# Side-chain replacements in a minibinder against an SseB N-terminal domain protein

The target was the SseB protein N-terminal domain-containing protein from Micrococcaceae.

Target sequence: MTEQQGIDDTNPLNDLEEKLATGGQPDANPVDVILSFLNSEVYIISSDTVEGVDSQVEPLVLANADGDPVLAVFSHPSRVDQQYLEAAPNVLGTQGAAIIANLGDELGMVINPGAAYGFEINPEGVANIRRDFKRADEQ

Starting minibinder: NNYAMTMEEQQEILEKQLEELIENSKNEDDDFYIKLMLIFALLPSKSKVKQKYKKKYEELIKKYYQ

Modelled complex:
């Protein structure tokens, strides 16, 4: 019996997805996921217009199991579950390192929410990475 | 489910990797330090394993940046 999974691990679309696809396996490696994330183009979604002039530009933020806010981030636009697109139809590409650099100290992050093996980082983890891993390509 | 990794599972994996890296690694190359720093960044401050290795971590990081 074949089980369905959130990401099709037989057809990852990029390096980040290759690392995420091992997330439920014995060789899962959170370090490799974060390294790939920092160097990858990733996607956030929002309900705000693409003009970017609205003071209410708000990306989709979810609550984790502890009730803490986490930014929803996706490894590819095709991974955005339909339910999220109904609330937040604008898909915006950016660099993973730029997300880390610009998140406040109170937000965590979840990669591919709704997937069987999504990857979550709590706010402390985001802050630690931002403090300790300044990307060379961020001036 | 087979692919789900909870925050607890993530912490357990990172804690094992930290112990293995510090206790068993013979090569303190750039890859070693990148892994060490990311593991420490990702572990919560309340992790007993993180607290156990904090002094050793500080020594290793000081050595790396000399």
């Amino acid at each position: 019996m074949t089980e369905q999974q959130g990401i099709d691990d037989t057809n990852p679309l990029n390096d980040l997805e290759e690392k995420l696809a091992t997330g439920g396996q014995p060789d899962a490696n959170p370090v490799d996921v974060i390294l790939s994330f920092l160097n990858s183009e990733v996607y956030i979604i929002s309900s705000d217009t693409v003009e970017g002039v609205d003071s209410q530009v708000e990306p989709l933020v979810l609550a984790n199991a502890d009730g803490d806010p986490v930014l929803a981030v996706f490894s590819h636009p095709s991974r955005v579950d339909q339910q999220y697109l109904e609330a937040a139809p604008n898909v915006l590409g950016t660099q993973g390192a730029a997300i880390i650099a610009n998140l406040g100290d109170e937000l965590g992050m979840v990669i591919n929410p709704g997937a069987a093996y999504g990857f979550e980082i709590n706010p402390e983890g985001v802050a630690n990475i931002r403090r300790d891993f300044k990307r060379a390509d961020e001036q | 489910n087979n692919y789900a990794m909870t925050m607890e599972e993530q912490q357990e994996i990172l804690e094992k990797q930290l112990e293995e890296l510090i206790e068993n690694s013979k090569n303190e190359d750039d890859d070693f330090y990148i892994k060490l720093m990311l593991i420490f960044a990702l572990l919560p401050s309340k992790s007993k394993v993180k607290q156990k290795y904090k002094k050793k971590y500080e020594e290793l990081i000081k050595k790396y940046y000399q």

All structures were predicted, and every binding outcome was computed from them rather than measured.

(1) The first mutant combined Q17M and D30E, and computed binding went up sharply over the starting design. In binder helix 1, Gln17 had hydrogen-bonded to target Asn29, whereas Met17 lay against both Asn29 and Val31. Position 30, in helix 2, made no lasting target contact as either Asp or Glu. A flexible nonpolar side chain covering Val31 was the likelier source of the gain, although the replacements were not tested separately. This mutant became the incumbent, the design on which further replacements were made.

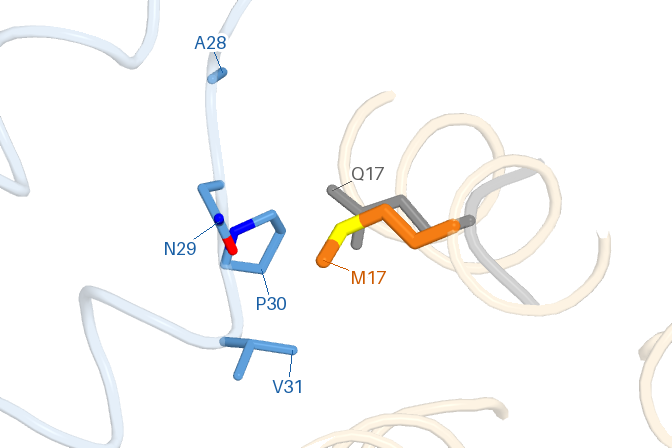
Q17M is shown beside target Ala28, Asn29, Pro30 and Val31, with the old side chain in gray, the new one in orange and target residues in blue. Here and below, any dashes link polar atoms that lie close in one sampled model; the discussion ignores those that don't recur across predictions.

(2) Together, L14A and A41P were predicted to destabilize the complex severely. Leu14 in helix 1 had rested on target Pro30, while Ala41 in helix 2 had contacted target Asn128 and Ile129, its backbone hydrogen-bonding to Asn128. The mutant could not be placed reliably on the target. Alanine may have removed needed packing, and proline may have distorted helix 2, but their effects could not be separated.

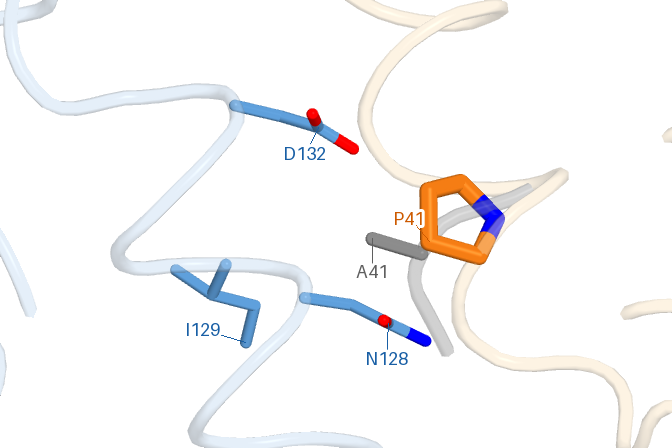
A41P is shown near target Asn128, Ile129 and Asp132, with the mutant laid onto the earlier design's pose.

(3) Computed binding fell steeply with M7F and Q10E, both in helix 1. In the incumbent, Met7 touched target Glu120 and Asn122, and Gln10 lay against target Pro30 and Phe119 while hydrogen-bonding to the Glu120 backbone. No dependable binding mode emerged for the mutant. A carboxylate lacking a hydrogen-bond donor may have been unwelcome near Glu120, though the rigid ring at position 7 could also have contributed.

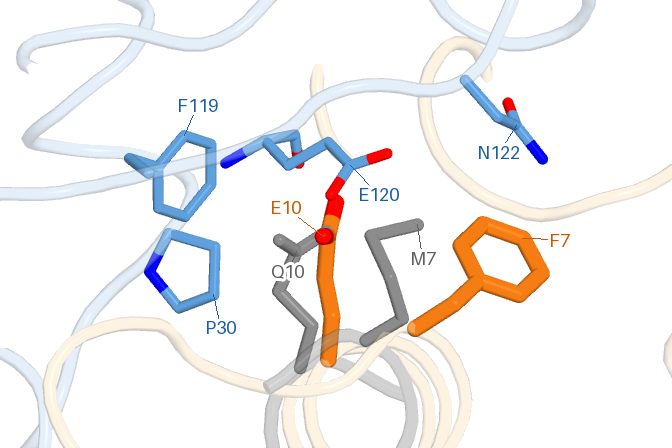
Q10E and M7F appear with target Pro30, Phe119, Glu120 and Asn122.

(4) Q10R alone lowered computed binding. Arginine preserved the glutamine's contacts with target Pro30 and Phe119 and its bond to the Glu120 backbone. The losses were nearby, where binder Ala4, Met5 and Met7 parted from target Gly118, Phe119 and Glu120, respectively. Fitting the longer side chain may have disturbed the binder's N-terminal segment in this background.

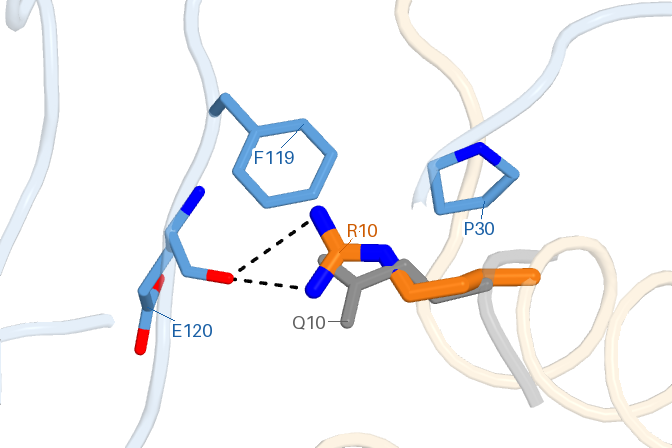
Q10R is drawn with target Pro30, Phe119 and Glu120.

(5) The helix 1 replacement I13M was predicted to destabilize the complex. Ile13 had contacted target Ala28 and Pro30, and methionine reached Asp27 as well. However, binder Met5 lost target Pro30 and Phe119, and binder Met17 lost target Asn29. The extra reach apparently did not compensate for neighboring contacts that the more compact isoleucine had allowed.

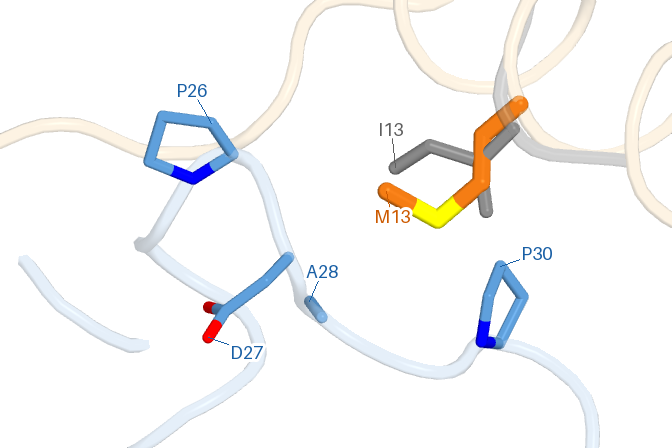
I13M is shown alongside target Pro26, Asp27, Ala28 and Pro30.

(6) With L14Q, computed binding dropped by a large margin. Leu14 had sat against target Pro30, and the glutamine mutant yielded no trustworthy bound arrangement. A proline ring offers a nonpolar surface with nothing to satisfy an amide, so this position probably needed a hydrophobic side chain. That reading also fitted the second mutant, in which the leucine had been shortened to alanine.

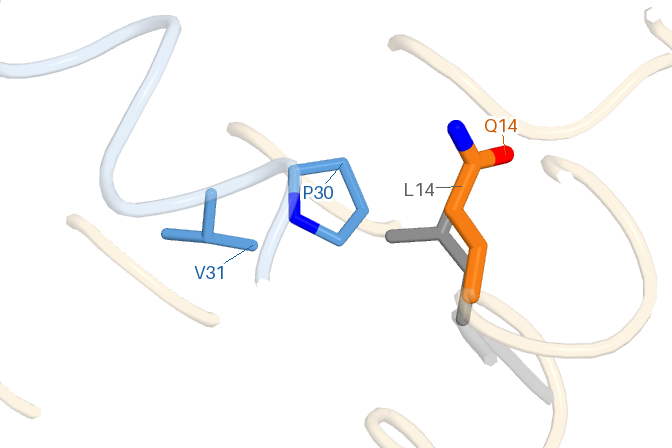
L14Q appears next to target Pro30 and Val31.

(7) M37I, in helix 2, was predicted to stabilize the complex. Met37 had made no persistent target contact in the incumbent, whereas Ile37 settled against target Asp132 and Phe133. Binder Ala4 also gained a backbone-to-backbone hydrogen bond with target Ala116, and binder Leu42 reached target Ile121. The less flexible, branched side chain may have offered Phe133 a steadier nonpolar partner. The mutant became the incumbent, carrying Q17M, D30E and M37I.

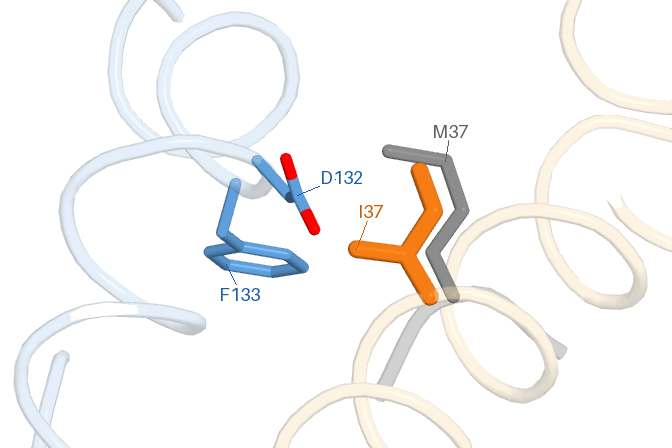
M37I is shown with target Asp132 and Phe133.

(8) Pairing Q10R with K35Q left computed binding essentially unchanged, and the incumbent was retained. Arg10 kept the contact with target Phe119 and the bond to the Glu120 backbone and added Pro30, while binder Met7 again lost Glu120. In helix 2, Lys35 had only grazed target Val31, and Gln35 grazed Val31 and Leu35. The cost seen earlier with Q10R did not recur, but both M37I and K35Q were now present, so the reason was uncertain.

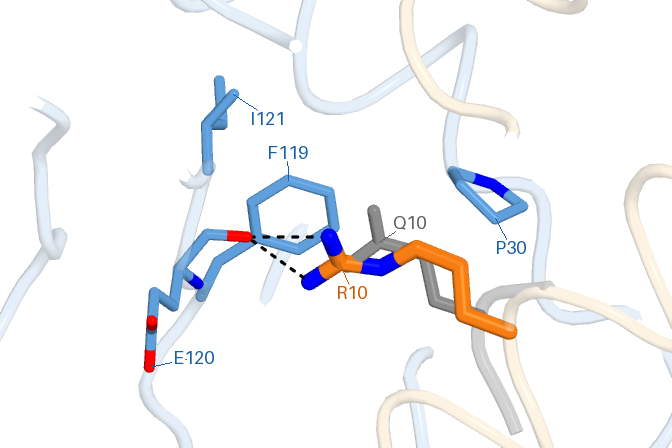
Q10R is drawn among target Pro30, Phe119, Glu120 and Ile121.

(9) A mutant bearing L38F and A41Q showed a large fall in computed binding. Binder Leu38 had occupied a hydrophobic patch formed by target Val31, Ile34, Leu35, Ile129 and Phe133, with Ala41 close against target Asn128 and Ile129. The mutant's position on the target was left unresolved. Enlarging two side chains on the same face of helix 2 plausibly crowded the interface, although neither could be blamed individually.

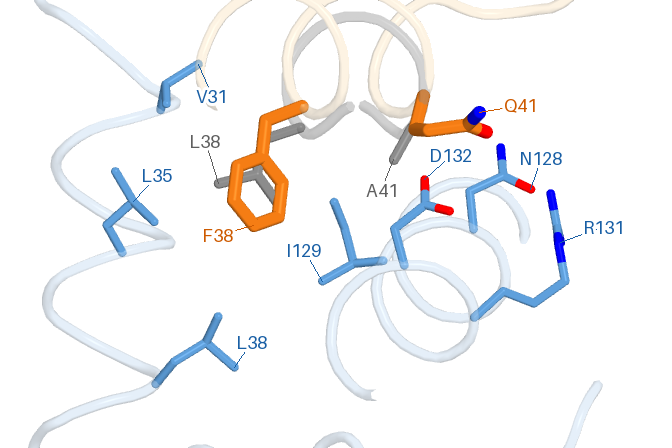
Binder replacements L38F and A41Q appear with target Val31, Leu35, Leu38, Asn128, Ile129, Arg131 and Asp132.

(10) I13M was tried again, now in the presence of Ile37, and computed binding went down. Either side chain contacted target Pro30. With methionine, however, binder Tyr3 lost its backbone bond to target Ala116, Met7 left target Glu120, and Gln10 lost its bond to the Glu120 backbone. In both backgrounds, therefore, methionine at this position seemed to unsettle contacts nearer the binder's N-terminus.

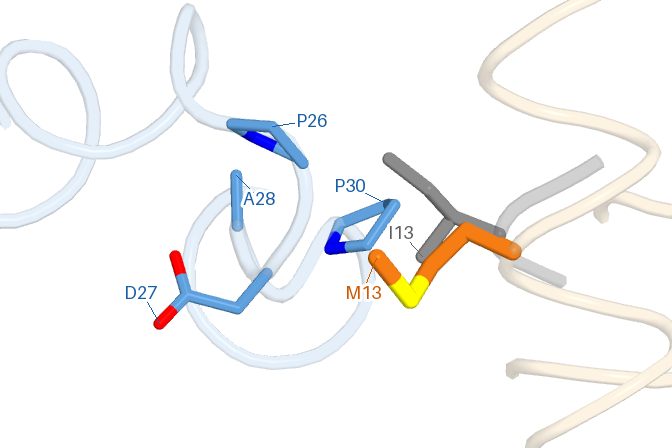
I13M is shown by the target stretch from Pro26 to Pro30.

(11) The combination of Q10S and M17Y was predicted neither to stabilize nor to destabilize the complex appreciably, and it was not kept. Ser10 touched target Pro30 in place of the glutamine's contacts with Phe119 and Glu120, and Tyr17 retained target Asn29 but not Val31. Binder Tyr3 released target Ala116 and Tyr117, while Met5 formed backbone bonds with target Gly118 and Glu120, and Met7 reached target Ile121. This alternative backbone pairing may have offset the losses.

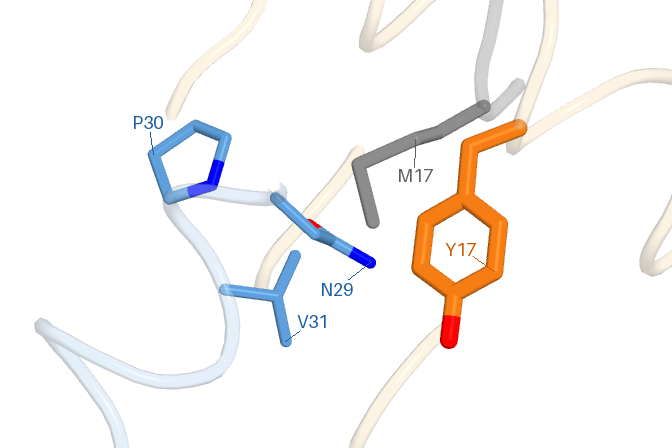
M17Y is drawn beside target Asn29, Pro30 and Val31.

(12) Computed binding declined with N2W and A41L. Position 2, in the N-terminal loop, only brushed target Ala116 before and after. Leu41 kept the alanine's interactions and added target Asp132 and Phe133, and new contacts elsewhere included a salt bridge from binder Glu30 to target Arg135. Meanwhile, binder Tyr3 lost its packing against target Ala116 and Tyr117, and Ile37 lost target Asp132. The larger residue at position 41 may have shifted the binder, but its effect was not isolated.

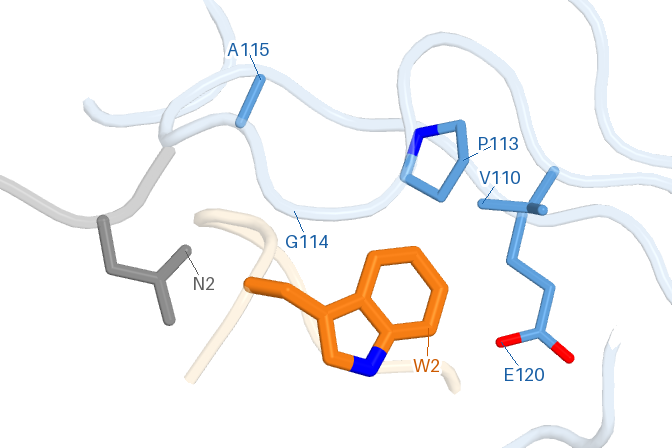
N2W is shown with target Val110, Pro113, Gly114, Ala115 and Glu120, with the old binder laid onto the new pose.

(13) K50Q, in helix 3, was predicted to destabilize the complex. Lys50 had made only glancing contact with target Asn128, and Gln50 had no consistent partner. The backbone bond between binder Tyr3 and target Ala116 also disappeared. Removing a positive charge near an acidic target could have mattered, but the local contacts did not explain the result.

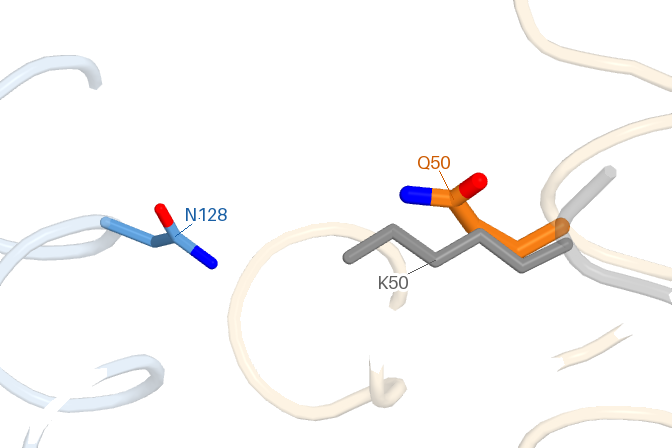
K50Q appears with target Asn128.

(14) On its own, K35Q made no real difference to computed binding and was not carried forward. Glutamine lay more fully against target Val31 than lysine had, but binder Ala4 lost its backbone bond with target Ala116, and Leu42 lost target Ile121. Position 35 appeared to be peripheral, accepting either long polar side chain.

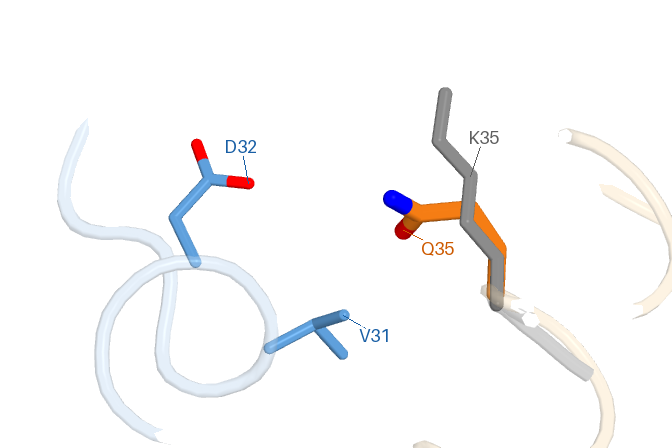
K35Q is shown near target Val31 and Asp32.

(15) I37S sent computed binding down sharply. Serine still touched target Phe133 but no longer Asp132, and binder Leu42 separated from target Ile121. A small hydroxyl side chain would cover much less of the aromatic ring. Taken with M37I, the result suggested that this site preferred compact hydrophobic bulk to either a flexible chain or a small polar group.

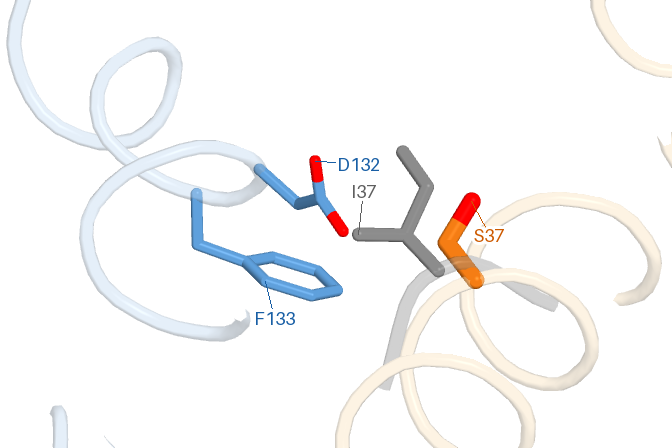
I37S is drawn with target Asp132 and Phe133.

(16) The Q10W mutant had lower computed binding than the incumbent. Tryptophan spread over target Ala28, Pro30 and Phe119 but lacked the glutamine's bond to the Glu120 backbone. Binder Tyr3, Ala4 and Met5 also lost interactions with target Tyr117, Ala116 and Pro30, respectively. Because the serine-containing mutant had tolerated losing the same bond, disturbance of the loop without a substitute pairing seemed the better explanation.

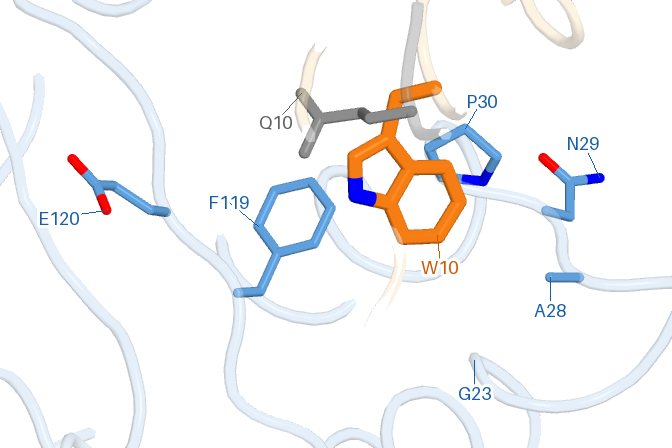
Q10W appears among target Gly23, Ala28, Asn29, Pro30, Phe119 and Glu120.

(17) M17F was predicted to destabilize the complex. Phenylalanine kept the contact with target Asn29 but gave up Val31, and binder Ala4 lost its backbone bond to target Ala116. Tyrosine had likewise missed Val31, in a double mutant with unchanged computed binding. A rigid ring was apparently less able than methionine to follow the surface across both residues.

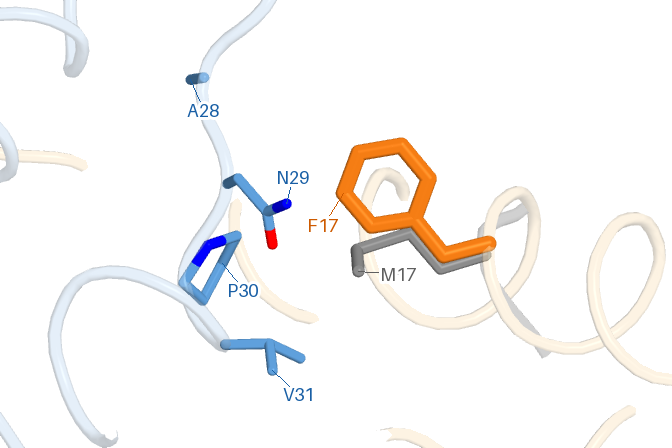
M17F is shown alongside target Ala28, Asn29, Pro30 and Val31.

(18) A large drop in computed binding followed Y3S and M7K. Tyr3, in the N-terminal loop, had nestled against target Ala21, Ala116 and Tyr117 and paired with the Ala116 backbone, whereas Ser3 merely skimmed target Gly24. Lys7 exchanged the methionine's contact with target Glu120 for a salt bridge to target Asp66. Binder Ala4, Met5 and Gln10 lost interactions too. Losing the aromatic anchor, introducing the charge, or both may have drawn this segment out of place.

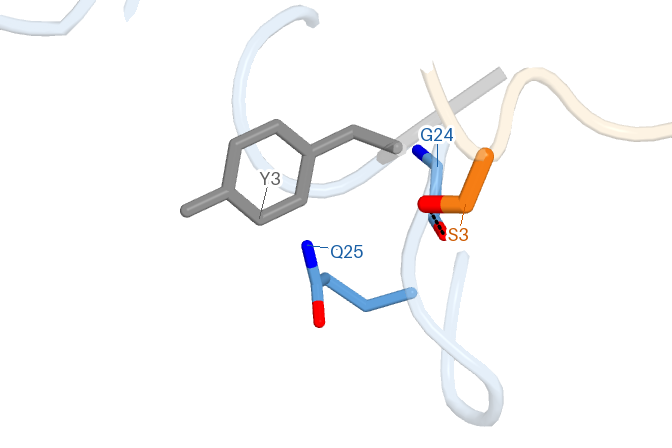
Y3S is drawn with target Gly24 and Gln25, with the old binder laid onto the new pose.

(19) Computed binding went down with N2Y. Asn2 had made marginal contact with target Ala116, and Tyr2 made equally marginal contact with Ala115. The adjacent binder residue, Tyr3, lost both its backbone bond and its packing with Ala116. As may also have happened with tryptophan, the bulky ring seemed to disturb its neighbor while contributing little itself.

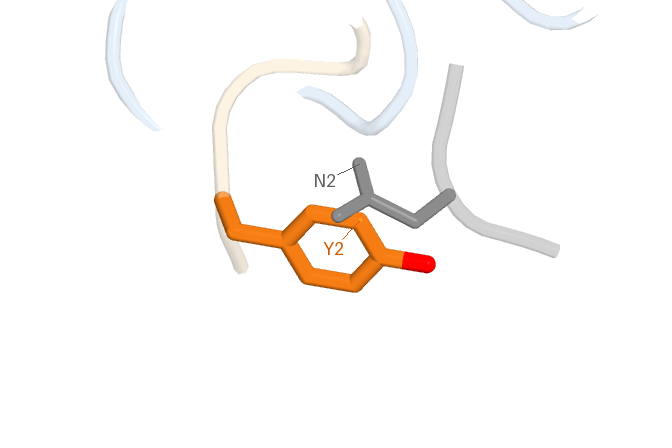
N2Y is shown with the old binder laid onto the new pose and no target residue close enough to be drawn.

The best design overall was the seventh mutant, which carried Q17M, D30E and M37I. Its computed binding was far above that of the starting design, and its interface was predicted with confidence.

Final minibinder: NNYAMTMEEQQEILEKMLEELIENSKNEDEDFYIKLILIFALLPSKSKVKQKYKKKYEELIKKYYQ

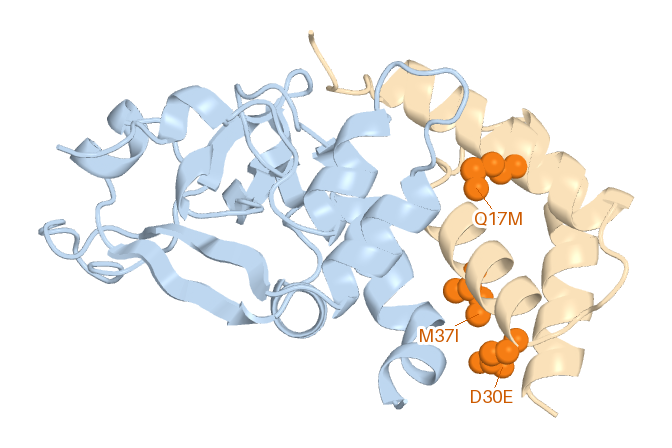
The whole final complex is shown with the target in pale blue, the binder in pale orange and the side chains that differ from the start as orange spheres.

The predictions favored a binder that covered the target's nonpolar surface with aliphatic side chains of well-matched size. On helix 1, this meant Ile13 and Leu14 against target Pro30, and a flexible Met17 spanning target Asn29 and Val31. On helix 2, it meant a branched Ile37 against target Asp132 and Phe133, Leu38 in the central hydrophobic patch, and probably a small Ala41 beside target Asn128 and Ile129, although positions 38 and 41 were changed only in double mutants. Binder Leu42 added nonpolar packing and Ser45 hydrogen-bonded to target Glu124, but neither was varied.

The predictions also favored an N-terminal segment laid along target Ala116 to Glu120, held by backbone hydrogen bonds, an aromatic Tyr3 and the nonpolar Met5 and Met7. At binder position 10, nothing tested improved on a glutamine bonded to the target backbone. Lysine was preferred to glutamine at position 50, whereas position 35 accepted either.

The replacements to avoid, by these predictions, were polar side chains at binder positions 14 and 37, methionine at 13, tryptophan at 10, phenylalanine at 17 and aromatic rings at 2, along with, less certainly, proline or added bulk at 41. Larger side chains that gained local contacts while loosening the N-terminal segment did not raise computed binding.